Student: The target is 6,7-dimethyl-8-ribityllumazine synthase from Bacteroidota: MIAIVKSNFNQEVTDALLKGCIDCLNETSTPFELFEVPGAVETVGFSNKLVAAKKYAGLIVIGAVIKGDTDHYEYVCDYVVQGHATLAATSPIPIIFGILTTQNEELALERALPTKMNKGKEFAITALEMIELYAKAT

The starting nanobody is: QVQLVESGGGLVQAGGSLRLSCAASGSISNVKWGGWYRQAPGKQRELVAAIFSSGYIEYADSVKGRFTLSRDNAKNTVYLQMNSLKPEDTAVYYCNVFRGGNYWGQGTQVTVSS

Tutor: All structures and binding effects here are predicted, not measured, and may be mistaken.

Student: True or false: in the first trial, the binder mutation S54T, numbered sequentially along the chain, raises predicted affinity.

Tutor: False; it stays about level. Serine and threonine both rest against the target's E12, so the extra methyl in CDR2 seems to add little. The starting design remains the current lead.

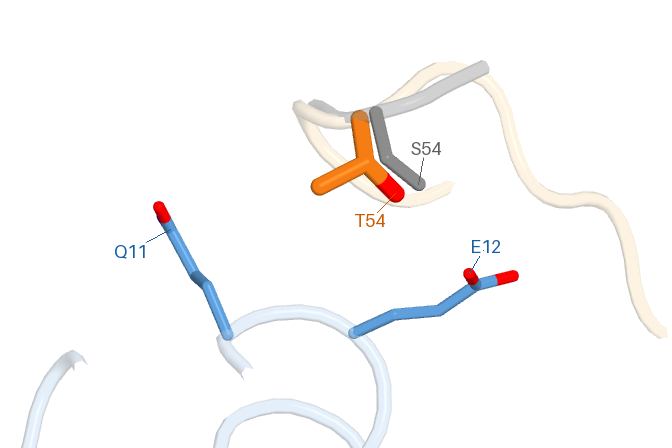
S54T near the target's Q11 and E12, with the old side chain gray, the new one orange and target residues blue. Here and below, any dashes link polar atoms that lie close in one sampled model; the discussion ignores those that don't recur across predictions.

Student: Is predicted binding worse or better with S54T/F98Y/N102D?

Tutor: Better, and this becomes the current lead. In CDR3, D102 hydrogen-bonds to the target's N26, which N102 only grazed. Y98 keeps the contact with the target's I22 but loses L34. S54T did little alone, so the CDR3 pair probably helps, though neither mutation can claim the credit.

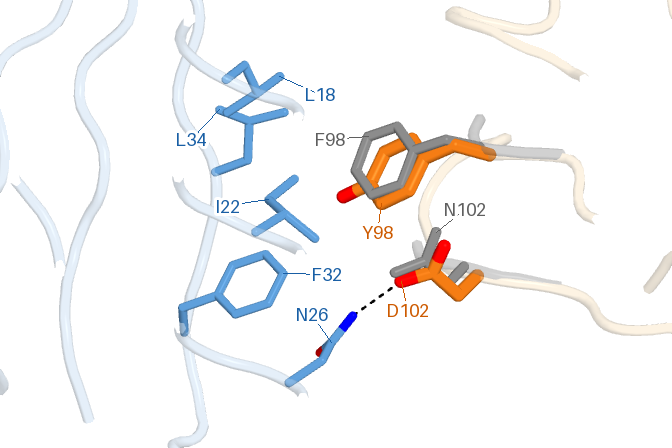
F98Y/N102D with the target's L18, I22, N26, F32 and L34.

Student: Where does W33E/Y59N/N96D stand against the current lead in predicted binding?

Tutor: Far behind, with no reliable pose. W33 in CDR1 lay against the target's L18, K19 and I22, whereas binder residues 59 and 96 were peripheral. Trading a large ring for a charge on that greasy patch is a plausible cause, but three things changed.

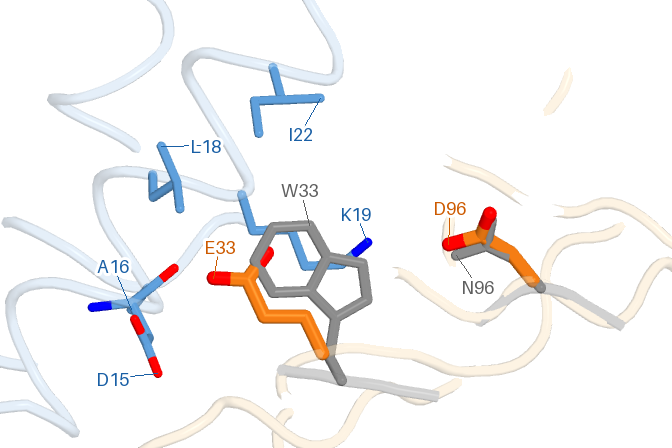
W33E/N96D, overlaid on the earlier pose, with the target's D15, A16, L18, K19 and I22.

Student: True or false: S53K would boost predicted affinity.

Tutor: False; it is about unchanged. In CDR2, S53 hydrogen-bonded to the target's Q11, while lysine finds no lasting partner. A new salt bridge between binder D61 and target K116 may compensate. The current lead stays.

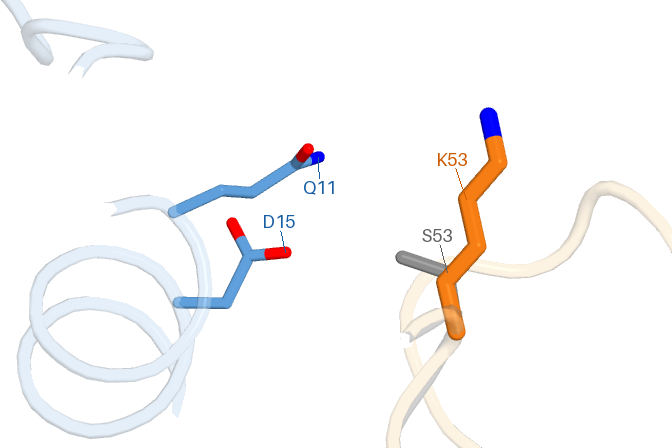
S53K beside the target's Q11 and D15.

Student: Does V31A make modelled binding worse or better?

Tutor: Neither. This CDR1 position makes no consistent target contact as valine or alanine, which probably explains the tie. The mutation is not kept.

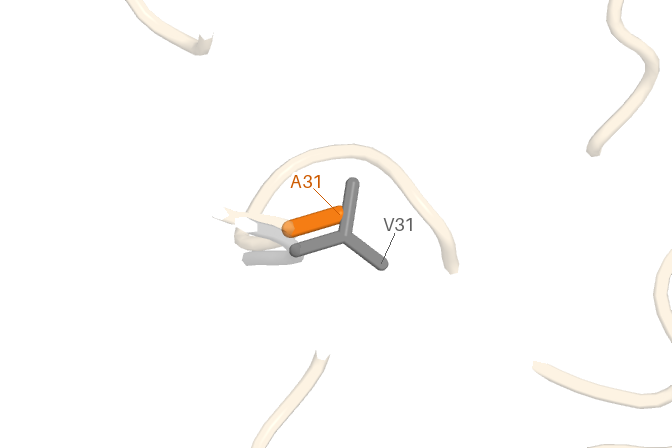
V31A, with no target residue near enough to draw.

Student: Where do the predictions place A50G/Y59F/Y98L?

Tutor: Behind the current lead. Glycine in CDR2 gives up A50's contact with the target's K19, and the binder's L47 and F52 lose K19 too. F59 only skims the target's T115, as tyrosine did. L98 reaches the target's L18 and K19 as well as I22, yet that does not rescue the combination.

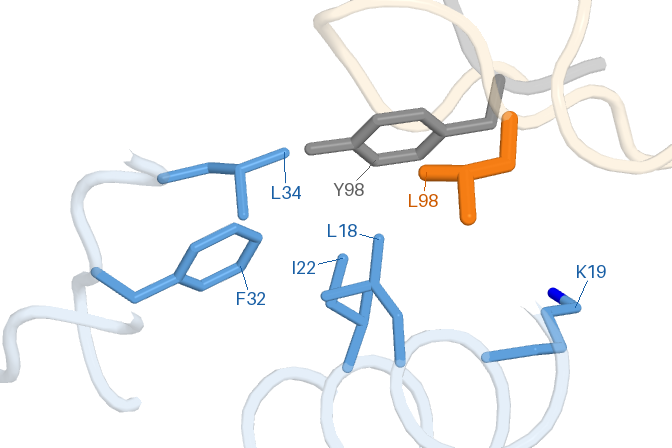
Y98L among the target's L18, K19, I22, F32 and L34.

Student: True or false: K32L is expected to strengthen binding.

Tutor: False; predicted affinity falls. The binder's K32, in CDR1, forms salt bridges with the target's D15 and E36 and leans on L18. Leucine merely brushes them. The paired charges apparently outweigh any repulsion from the target's nearby K6.

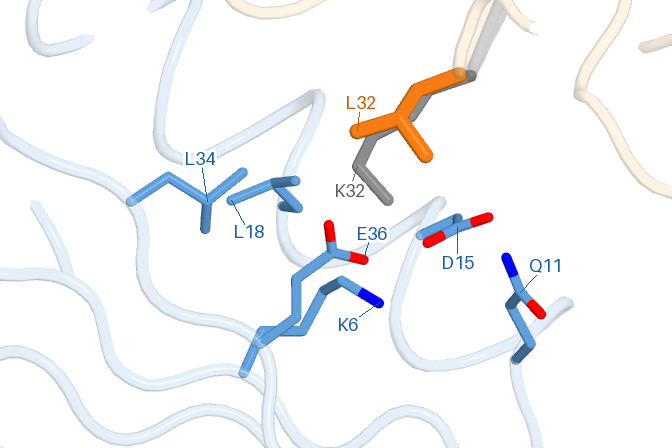
K32L with the target's K6, Q11, D15, L18, L34 and E36.

Student: Is S29A worse or better for predicted binding?

Tutor: Neither, so the current lead stands. This CDR1 residue has no stable contact before or after, so its hydroxyl seems dispensable.

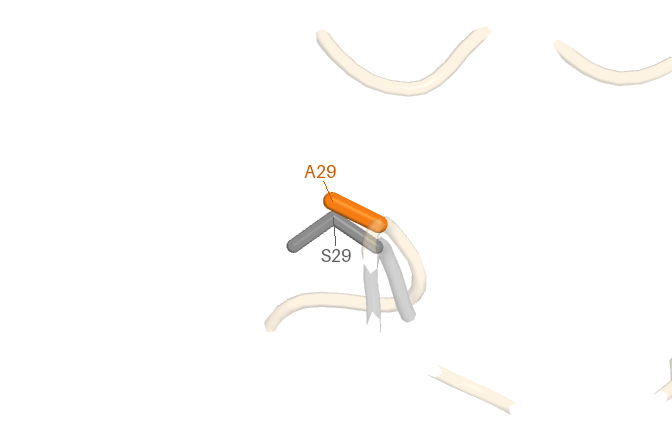
S29A, with no target residue within drawing range.

Student: How does Y98V compare with the current lead in modelled binding?

Tutor: It falls far behind and has no convincing pose. Y98 rested on the target's I22. Valine is hydrophobic too, but short and branched, so it probably cannot replace the ring's broad surface.

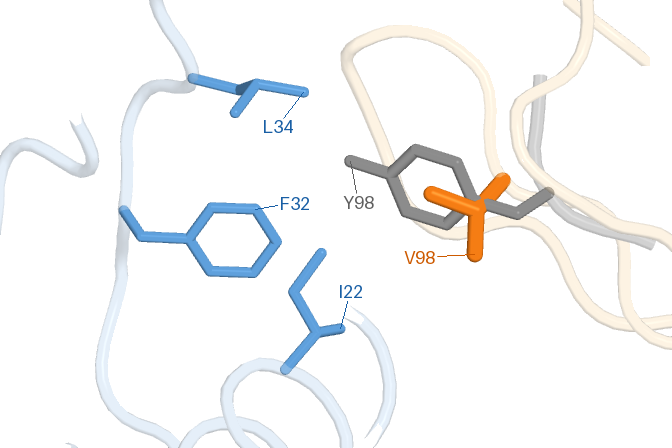
Y98V near the target's I22, F32 and L34.

Student: True or false: F52L/Y98V/D102N improves predicted affinity.

Tutor: False; it goes down, and the pose shifts. In CDR2, F52 covered the target's D15, A16 and K19, whereas leucine hardly reaches K19. V98 sits on the target's F32 and L34 instead of I22, and N102 still hydrogen-bonds to N26. The binder's framework residue Y37 loses its hydrogen bond to K19. Shrinking two rings may have unseated the binder.

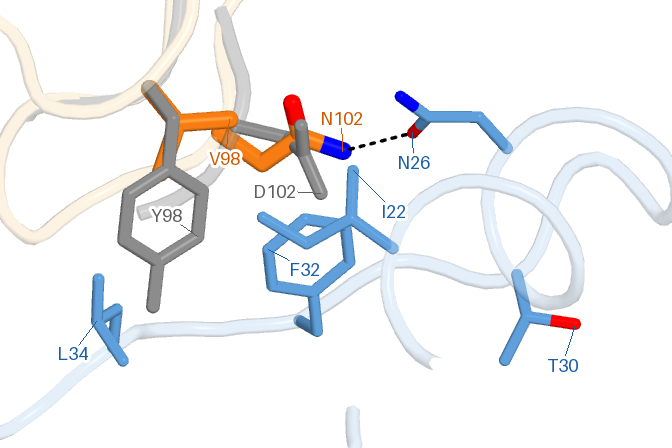
Y98V/D102N, with the old binder overlaid on the new pose, beside the target's I22, N26, T30, F32 and L34.

Student: Is computed binding worse or better with F52Y?

Tutor: Better, making this the current lead. Tyrosine covers the same target residues, D15, A16 and K19. The binder's K32 gains packing against D15 and its Y56 against L109, while S53 loses its hydrogen bond to Q11 and E58 its contact with P114. The hydroxyl may suit these partly polar surroundings, but no specific bond explains the gain.

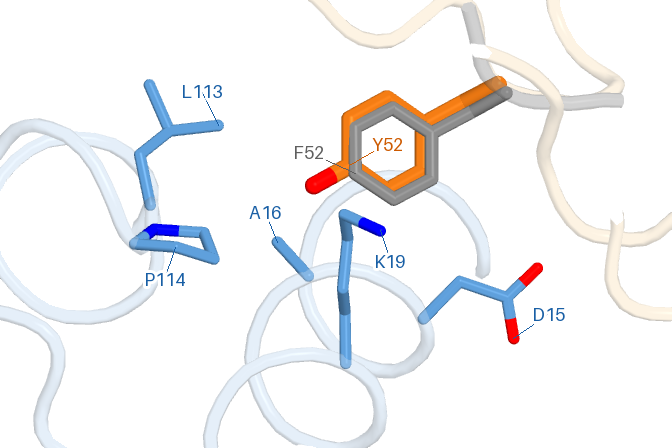
F52Y with the target's D15, A16, K19, L113 and P114.

Student: Where does Y98M stand in predicted binding?

Tutor: Behind the current lead, where Y98 lies against both I22 and L34 of the target. Methionine only grazes them, suggesting that a flexible chain fills this site less well than a flat ring.

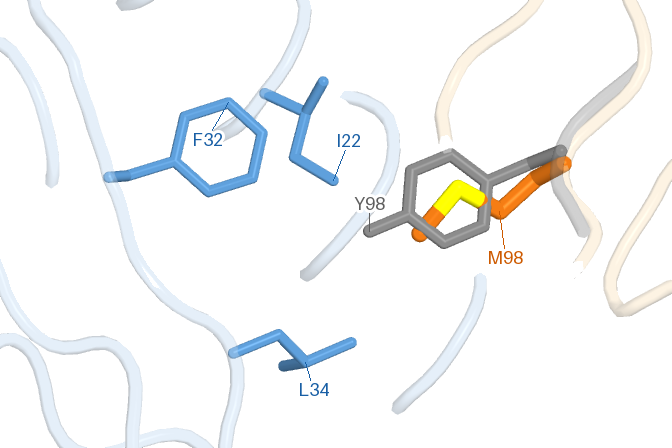
Y98M near the target's I22, F32 and L34.

Student: True or false: K32Y/S53V/Y59L would raise modelled affinity.

Tutor: False; it drops sharply. Y32 contacts the target's L18 and L34 and hydrogen-bonds to E36, but both salt bridges are gone. Binder positions 53 and 59 remain marginal. The lost charge is the likeliest cause, consistent with K32L, though it is not isolated here.

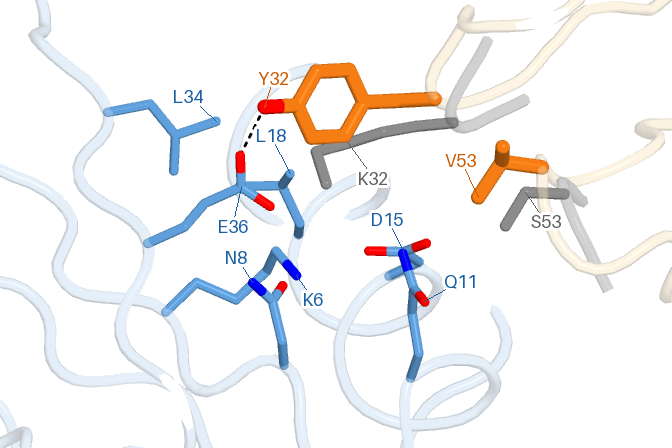
K32Y/S53V with the target's K6, N8, Q11, D15, L18, L34 and E36.

Student: Is predicted binding worse or better with Y52N/T54R/N96W?

Tutor: Much worse, with no dependable pose. Asparagine removes the ring over the target's D15, A16 and K19. Arginine and tryptophan add bulk at positions near the target's E12 and K19, respectively. Either lost packing or crowding could be responsible.

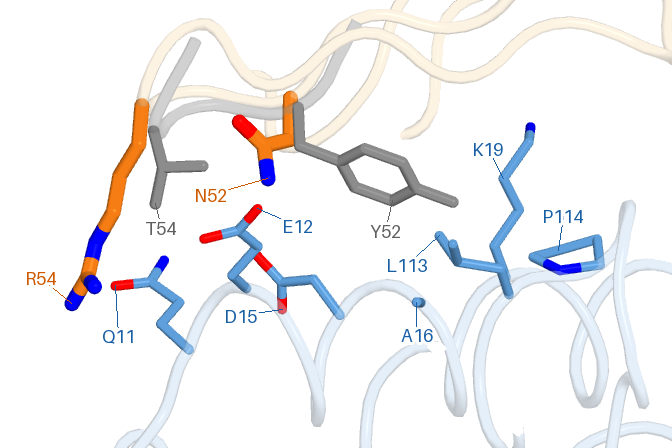
Y52N/T54R, overlaid on the earlier pose, with the target's Q11, E12, D15, A16, K19, L113 and P114.

Student: Where is W33M/S53N/Y59E predicted to rank for binding?

Tutor: Far behind the current lead. M33 still touches the target's L18 and K19, and binder positions 53 and 59 stay at the fringe. The binder's K32, however, loses its packing on D15 and L18. Perhaps tryptophan supports its neighbor, but the contacts do not fully explain so large a drop.

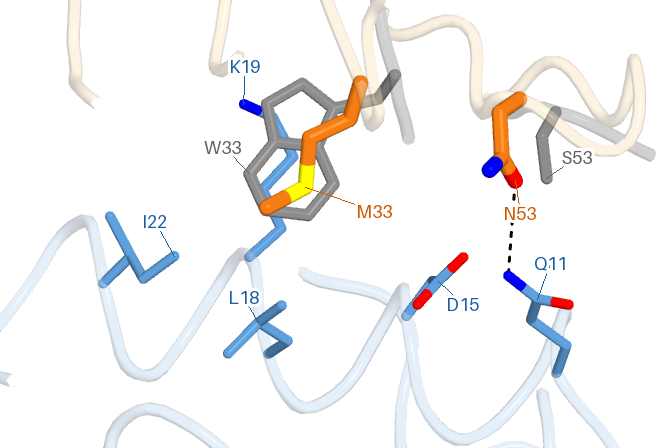
W33M/S53N with the target's Q11, D15, L18, K19 and I22.

Student: True or false: S53V/Y56I/Y98F boosts predicted affinity.

Tutor: False; it stays roughly level, and the current lead is kept. In CDR2, I56 retains the target's E12 and L109 but loses L113, and V53 remains peripheral. F98 touches the target's I22 and L34 just as tyrosine did, suggesting the ring matters more than its hydroxyl.

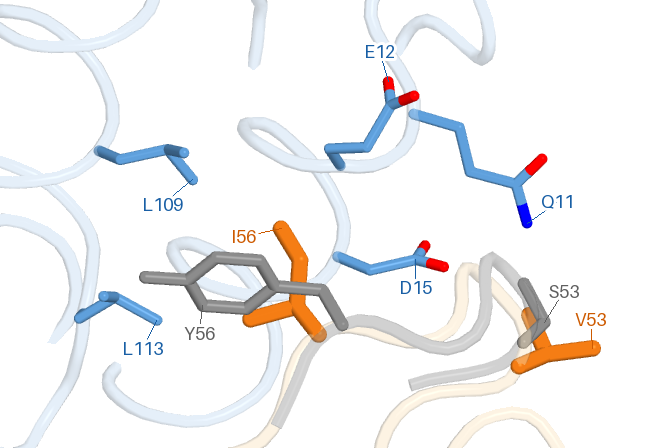
Y56I/S53V with the target's Q11, E12, D15, L109 and L113.

Student: Does W33E leave modelled binding worse or better?

Tutor: Far worse, with no credible pose. Tryptophan lay against the target's L18 and K19. Glutamate could in principle pair with that lysine, but it offers little nonpolar surface and may be repelled by the target's D15. This mutation alone could account for the outcome of W33E/Y59N/N96D.

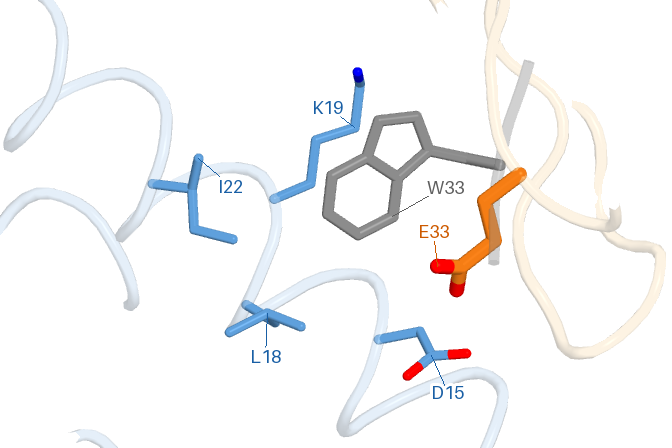
W33E, overlaid on the earlier pose, with the target's D15, L18, K19 and I22.

Student: Which design comes out best overall?

Tutor: The one carrying F52Y/S54T/F98Y/N102D, which has a confidently modelled interface and far better predicted binding than the start: QVQLVESGGGLVQAGGSLRLSCAASGSISNVKWGGWYRQAPGKQRELVAAIYSTGYIEYADSVKGRFTLSRDNAKNTVYLQMNSLKPEDTAVYYCNVYRGGDYWGQGTQVTVSS

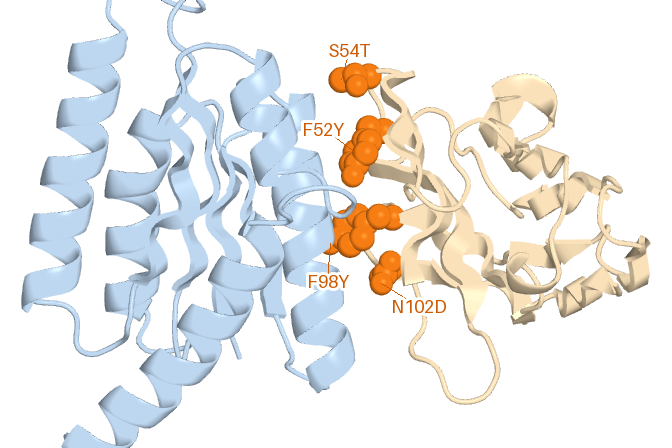
The final complex, with the target pale blue, the binder pale orange and side chains that differ from the start as orange spheres.

Student: What does this target want from a binder?

Tutor: The predictions favor aromatic rings along the target helix spanning D15 to I22: tryptophan at binder position 33 against L18 and K19, tyrosine at 52 over D15, A16 and K19, and tyrosine or phenylalanine at 98 against I22 and L34. They also favor lysine at binder position 32, bridging the target's D15 and E36.

Around that core, the binder's D102 hydrogen-bonds to N26, its Y37 to K19 and D23, and its E58 to T115, though none was tested alone. Binder positions 29, 31, 53 and 54 tolerate the single mutations tried. The predictions argue against removing the charge at 32, putting an acid at 33, or replacing the core rings with smaller or more flexible side chains.